The binder covers a patch of loops and strands on a UBP-type zinc finger domain-containing protein from the Terrabacteria group. Tryptophan and phenylalanine rings make up one part of this surface, while the rest offers a valine, a histidine, charged side chains and a serine-containing loop with accessible backbone.

Target sequence: MPELLEVSEEQARAAYEKGCEECIKIGGQWVHLRMCLVCGKIGCCDSSPMTHATKHFQETSHAFERSLEPGETWKWNYETEEFLE

The starting binder is a nanobody of 125 residues: QVQLQESGGGLVQPGSSLRLSCAASGFTDDNYDDHWVRQAPGKGPEWVSIIVVYRGIINYATSVKGRFSISRDNPSKTLYLQMNSLRPEDSAVYYCARARSHYPGLSNLEFYDYRGQGTQVTVSS

Numbering runs sequentially along each chain and follows no antibody scheme. All structures and binding outcomes here are computed, not measured. Each mutant is made from the reference, the best design so far, and compared with it.

The first mutant carries L106S in CDR3, where the leucine rests against target D46 and S47. The predicted effect is a looser hold on the target. The mutant cannot be placed reliably, so its contacts are unknown, but serine may be too small to cover this loop as leucine does.

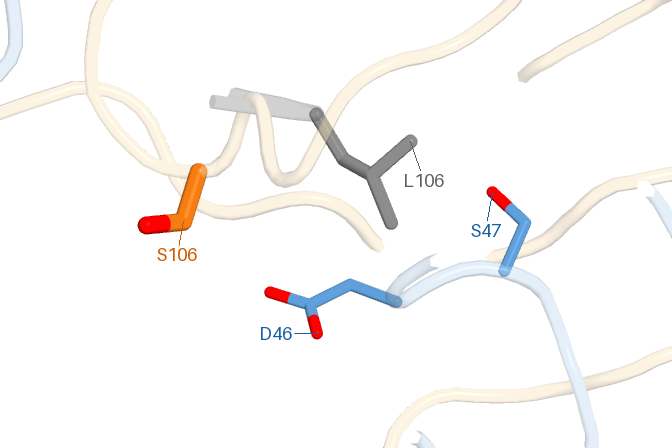
L106S beside target D46 and S47, with the old side chain in gray, the new one in orange and target residues in blue. Here and below, any dashes link polar atoms that lie close in one sampled model; the description keeps to bonds found in a majority of the models.

D33L in CDR1 and R100L in CDR3 replace charged residues that only graze the target, D33 at V31 and H32, and R100 at H32. Computed binding strength seems lower than for the reference. No dependable pose emerges, and the cost cannot be assigned to either leucine.

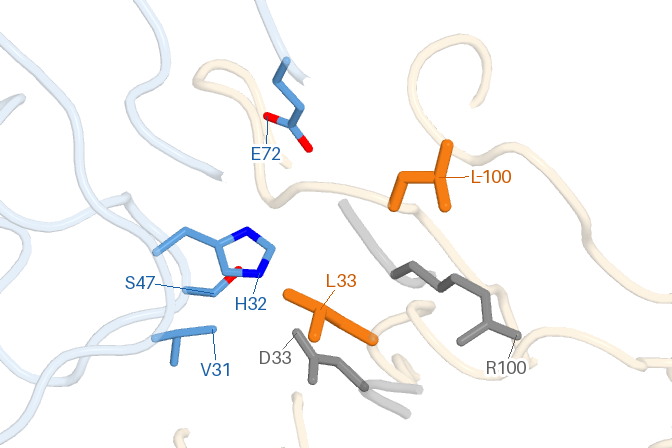
D33L and R100L with target V31, H32, S47 and E72.

R55M and I57M both lie in CDR2, where R55 hydrogen-bonds to the backbone of target V31 and I57 lies against the same valine. This mutant is predicted to bind more weakly than the reference. Its placement is uncertain. A methionine side chain cannot donate arginine's hydrogen bond and is more flexible than isoleucine, and either difference could matter.

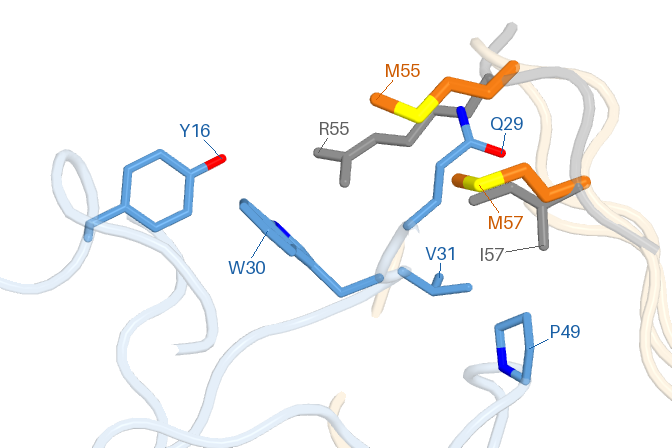
R55M and I57M laid onto the earlier design's pose, near target Y16, Q29, W30 and V31.

V52A shortens a CDR2 residue that brushes target V31. It comes with H102S in CDR3, where the histidine leans on target H32 and hydrogen-bonds through its backbone to target R34. The binder bearing both is predicted to engage the target far more tightly than the reference does. A52 still just brushes the valine. S102 keeps the histidine's contacts and adds side-chain hydrogen bonds to target R34 and E72, plus a backbone bond to E72. A small hydroxyl group probably fits these charged partners better than a ring does, though this mutant alone cannot separate the substitutions. Both carry forward in the new reference.

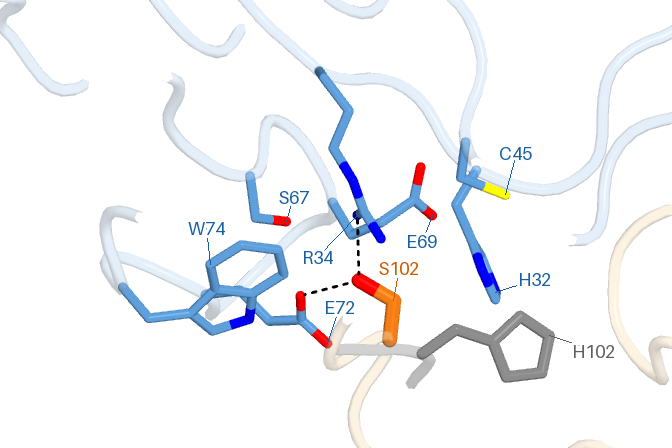
H102S among target H32, R34, E72 and W74.

I57Y alters a CDR2 residue that now touches target Q29, W30 and V31, while P104M replaces a CDR3 proline set against target W74, W76 and F83. The modelled hold on the target is much looser. There is no trustworthy pose to inspect. Proline both restrains a loop and sits well on aromatic faces, so its loss is a plausible cause, but so is the bulk of the tyrosine.

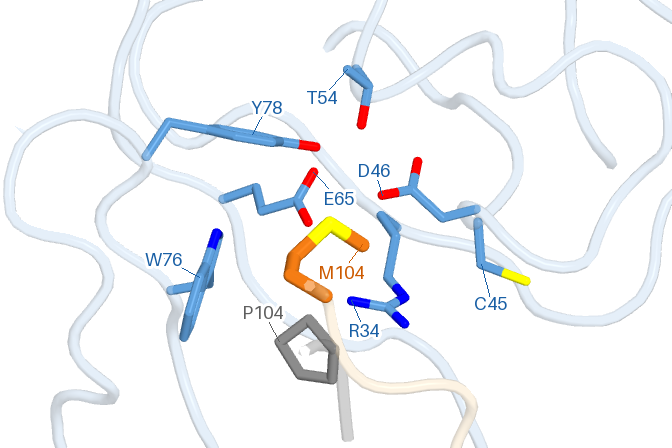
P104M with target R34, D46, W76 and Y78.

P104Y changes the same proline on the target's aromatic patch, and L106T changes the leucine over target D46 and S47. Predicted binding strength is far lower than for the reference. The complex does not settle into a credible arrangement. A reshaped CDR3, poorer coverage of the target loop, or both could be responsible.

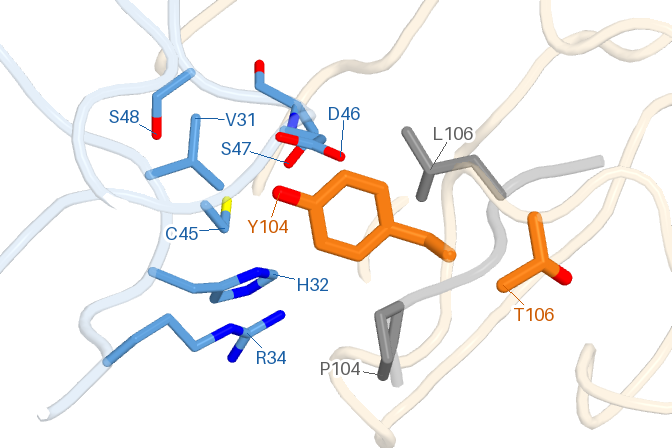
P104Y and L106T superimposed on the earlier design's pose, near target H32, R34, D46 and S47.

S102H restores the original histidine in place of the serine bonded to target R34 and E72, leaving A52 as it is. This mutant is expected to bind much more weakly than the reference. H102 touches and hydrogen-bonds to target H32 and S47 and keeps the backbone bond to R34, but the links to E72 and the side-chain bond to R34 disappear. The reversal isolates position 102 and suggests that the serine's partners are worth more than the histidine's.

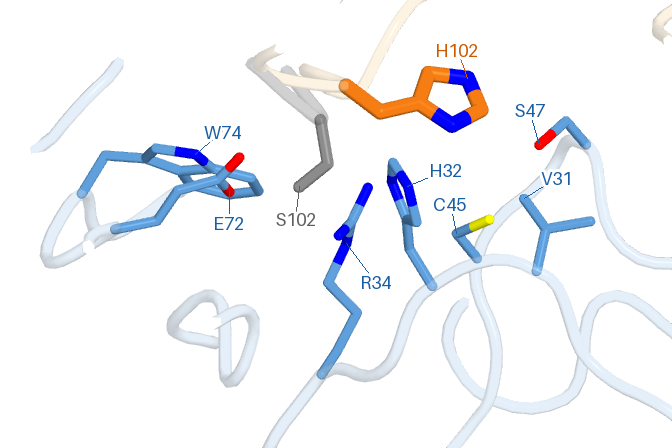
S102H with target H32, R34, S47 and E72.

S101A removes a CDR3 hydroxyl from a residue in light contact with target E72, and L106F puts a ring where leucine meets target D46 and S47. In the prediction, this binder engages the target far less tightly than the reference does. Its contacts cannot be read with confidence. Phenylalanine may fit the loop poorly, although the alanine could also contribute.

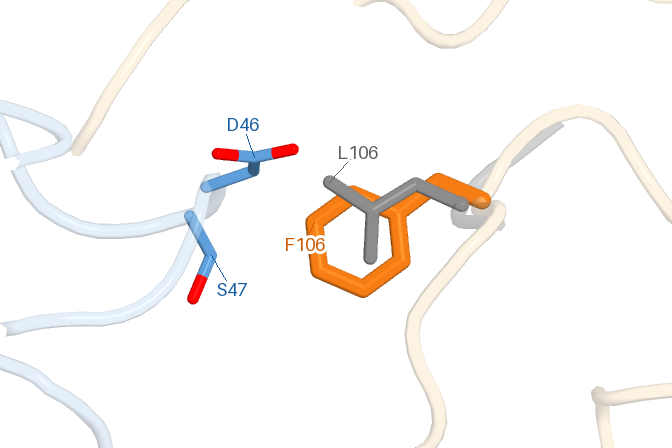
L106F next to target D46 and S47.

Y103A strips away the CDR3 ring that lies against target W74 and F83. The computed effect is a looser hold. A103 makes a backbone hydrogen bond to target R34 but reaches neither aromatic residue, so the lost ring packing is the likely cost.

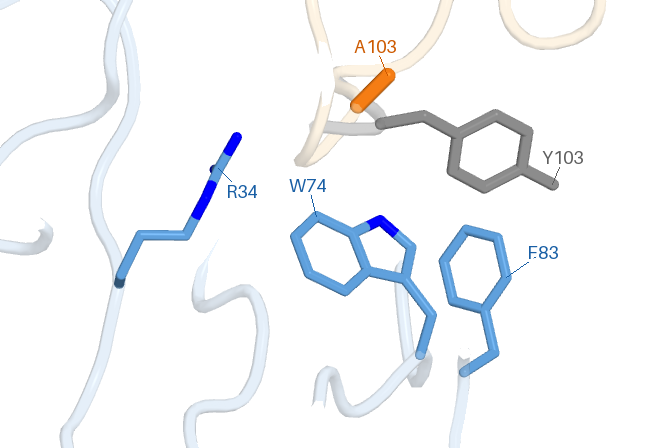
Y103A with target R34, W74 and F83.

R100H exchanges an arginine that now only skims target E72. Predicted binding strength seems level with the reference. The histidine skims the same glutamate, which suggests that this position contributes little directly. The reference keeps R100.

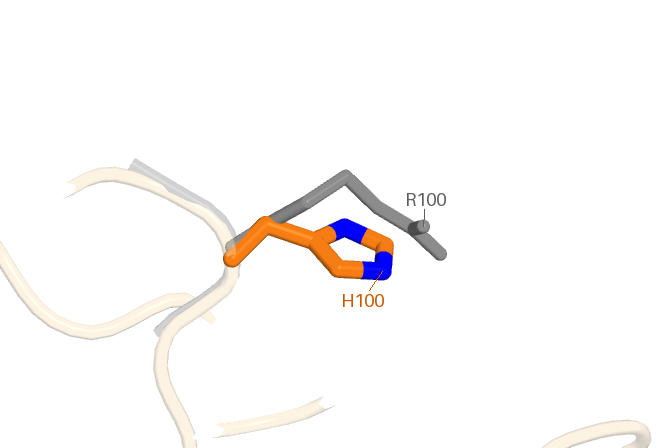
R100H, with no target residue close enough to be drawn.

S102H and Y103R together replace the serine bonded to target R34 and E72 and the tyrosine on target W74 and F83. The mutant is expected to show far weaker binding than the reference. No reliable pose is found, but the result agrees with the separate losses predicted for histidine at 102 and for removing the ring at 103.

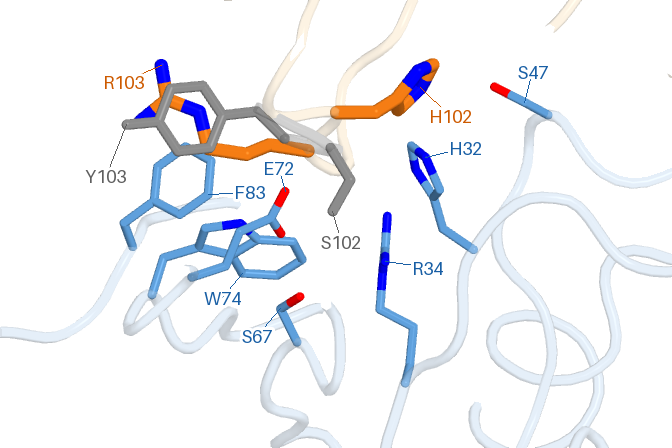
S102H and Y103R with target R34, E72, W74 and F83.

F111M puts a flexible chain in place of the CDR3 ring that contacts target W76 and F83. The binder bearing it is modelled as engaging the target less tightly than the reference does. M111 keeps both partners, yet the loop's other contacts shift. S102 trades its bonds to target E72 and its side-chain bond to R34 for bonds to target H32 and S47, while S101 picks up E72. The phenylalanine may therefore help position CDR3 as a whole.

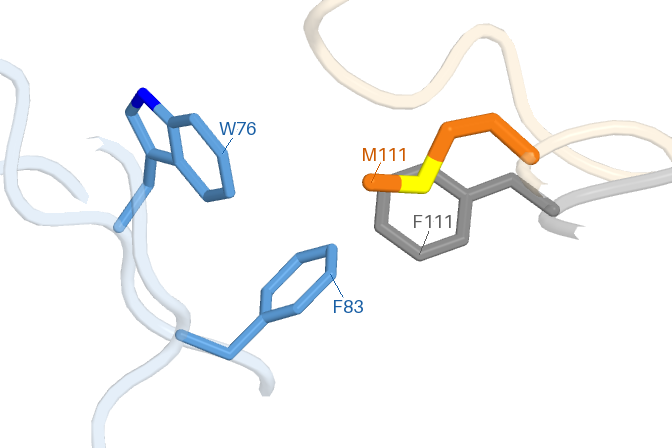
F111M against target W76 and F83.

S102E brings a longer, acidic side chain to the serine's site at target R34 and E72, and F111W enlarges the ring on target W76 and F83. The predicted hold is looser. E102 keeps the backbone bond to target R34, but lies against target H32, C45 and S47, bonding to S47 and to the backbone of D46 and S47. W111 retains only target F83, which P104 no longer touches. A52 gains packing on target V31 and S101 a bond to target E72, apparently too little to offset the disturbed CDR3 contacts. Neither substitution can be blamed alone.

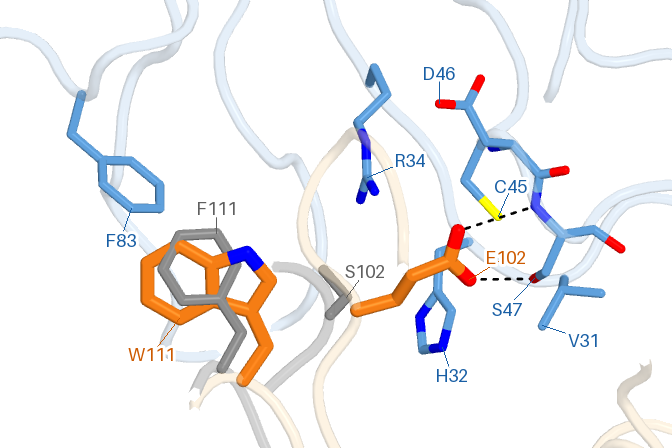
S102E and F111W with target H32, R34, D46, S47 and F83.

S101N swaps a hydroxyl for an amide at a position that scarcely reaches target E72. Computed binding strength is far higher than for the reference. N101 makes only glancing contact with target H32 and E72, and A52 now settles against target V31. These small changes do not explain so large a gain, although asparagine might steady the shape of the loop. S101N joins V52A and H102S in the new reference.

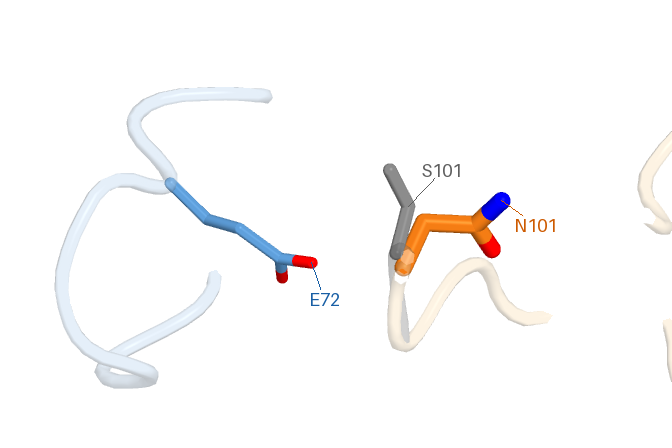
S101N near target E72.

S102R introduces a long, positive side chain where serine touches target H32 and bonds to target R34 and E72. Much weaker binding than the reference's is expected. The mutant has no convincing pose. Arginine is probably too large for the site, as histidine and glutamate also seem to be, and its charge may be unwelcome beside target R34.

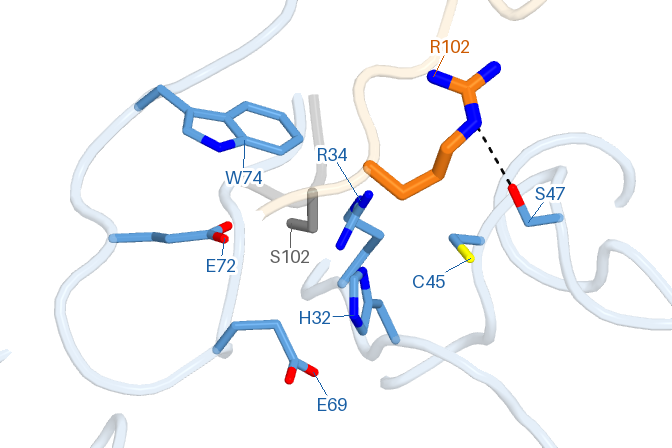
S102R among target H32, R34, E69 and E72.

I57Y, this time alone, replaces the isoleucine lying on target Q29 and V31. This binder is predicted to engage the target far less tightly than the reference does. Y57 keeps target V31 but loses Q29, and A52 no longer packs against the valine. The larger ring plausibly keeps CDR2 from seating closely.

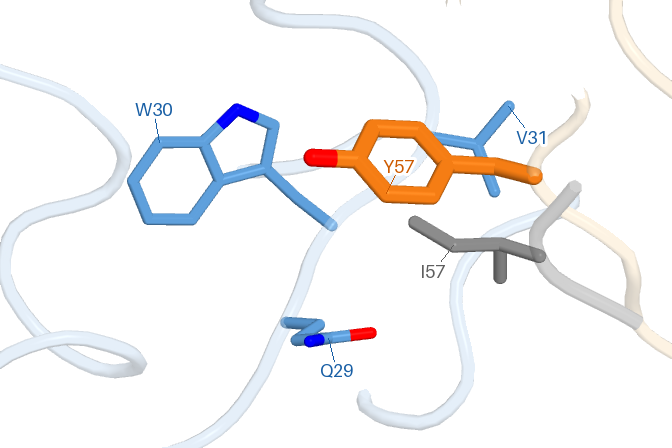
I57Y with target Q29, W30 and V31.

N101G removes the side chain of the CDR3 asparagine that lightly touches target H32 and E72. The computed effect is a far looser hold on the target. G101 only grazes target E72. Next to it, S102 exchanges its backbone bond to target R34 for one to target W74, and Y103 comes away from target W74 and F83. The flexibility of glycine may let the loop slip, which would fit the idea that asparagine helps hold its neighbours in place.

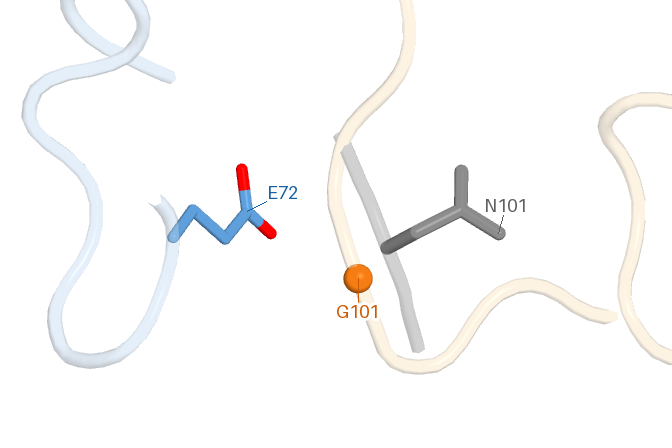
N101G near target E72.

N59I replaces a CDR2 amide that hydrogen-bonds to the backbone of target S47 and S48. Modelled binding strength is much lower than for the reference. I59 rests against target S47 and P49 without those bonds, and A52 loses its packing on target V31. Nonpolar contact seems a poor substitute where the target presents backbone groups that need a polar partner.

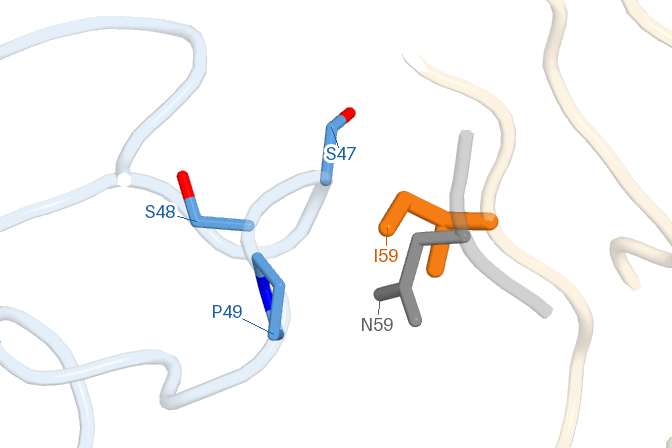
N59I beside target S47, S48 and P49.

D33E lengthens the CDR1 aspartate that now hydrogen-bonds to target H32, and N101S returns serine to the position grazing target H32 and E72. This mutant is predicted to show far weaker binding than the reference. E33 touches target H32 without the bond. S101 bonds to target E72, while S102 loses its bonds to that residue and its side-chain bond to target R34. New bonds from R55 to target Y16 and the V31 backbone, and contact between I57 and target W30, evidently do not compensate. Undoing S101N could account for much of the loss, so the effect of D33E itself remains unclear.

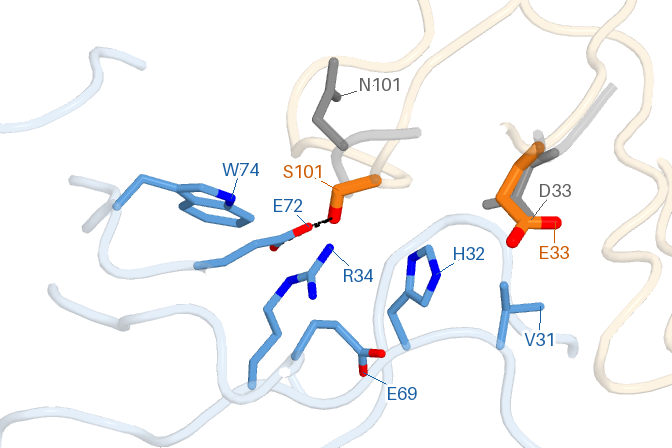
D33E and N101S with target H32, R34 and E72.

The best design overall carries V52A, S101N and H102S. It is predicted to bind far more strongly than the starting nanobody, and its modelled interface is moderately confident.

Its sequence: QVQLQESGGGLVQPGSSLRLSCAASGFTDDNYDDHWVRQAPGKGPEWVSIIAVYRGIINYATSVKGRFSISRDNPSKTLYLQMNSLRPEDSAVYYCARARNSYPGLSNLEFYDYRGQGTQVTVSS

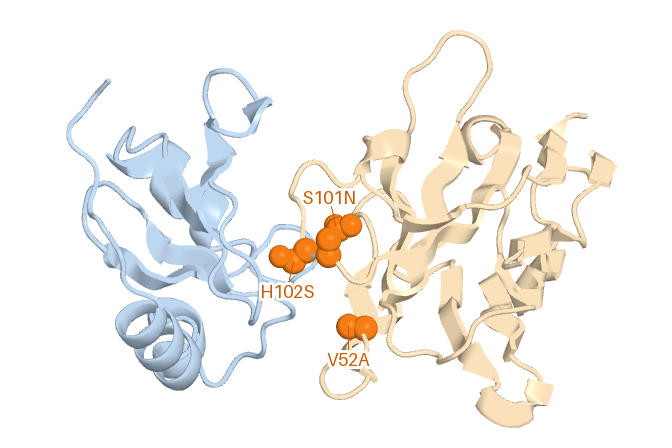
The whole final complex, with the target in pale blue, the binder in pale orange and the side chains that differ from the start as orange spheres.

Against this target, the predictions favor a CDR3 with a small hydroxyl side chain at 102, able to bond to both target R34 and E72, and asparagine beside it at 101. The target's aromatic patch of W74, W76 and F83 is best served by the rings of binder Y103, P104 and F111, and its D46 and S47 by leucine at 106, although the proline is only ever changed alongside another residue. In CDR2, compact nonpolar residues, A52 and I57, suit target V31, with I50 resting on target S47 and the amide of N59 bonding to the backbone of that loop. Binder D33 supplies a hydrogen bond to target H32, and position 100 accepts either arginine or histidine.

The predictions disfavor bulky residues at binder position 102, tyrosine at 57, a nonpolar replacement at 59, glycine at 101, serine at 106 and the removal of a ring at 103 or 111. They also suggest checking the neighbours of any substitution, since a side chain can keep its own contacts while nearby hydrogen bonds are lost.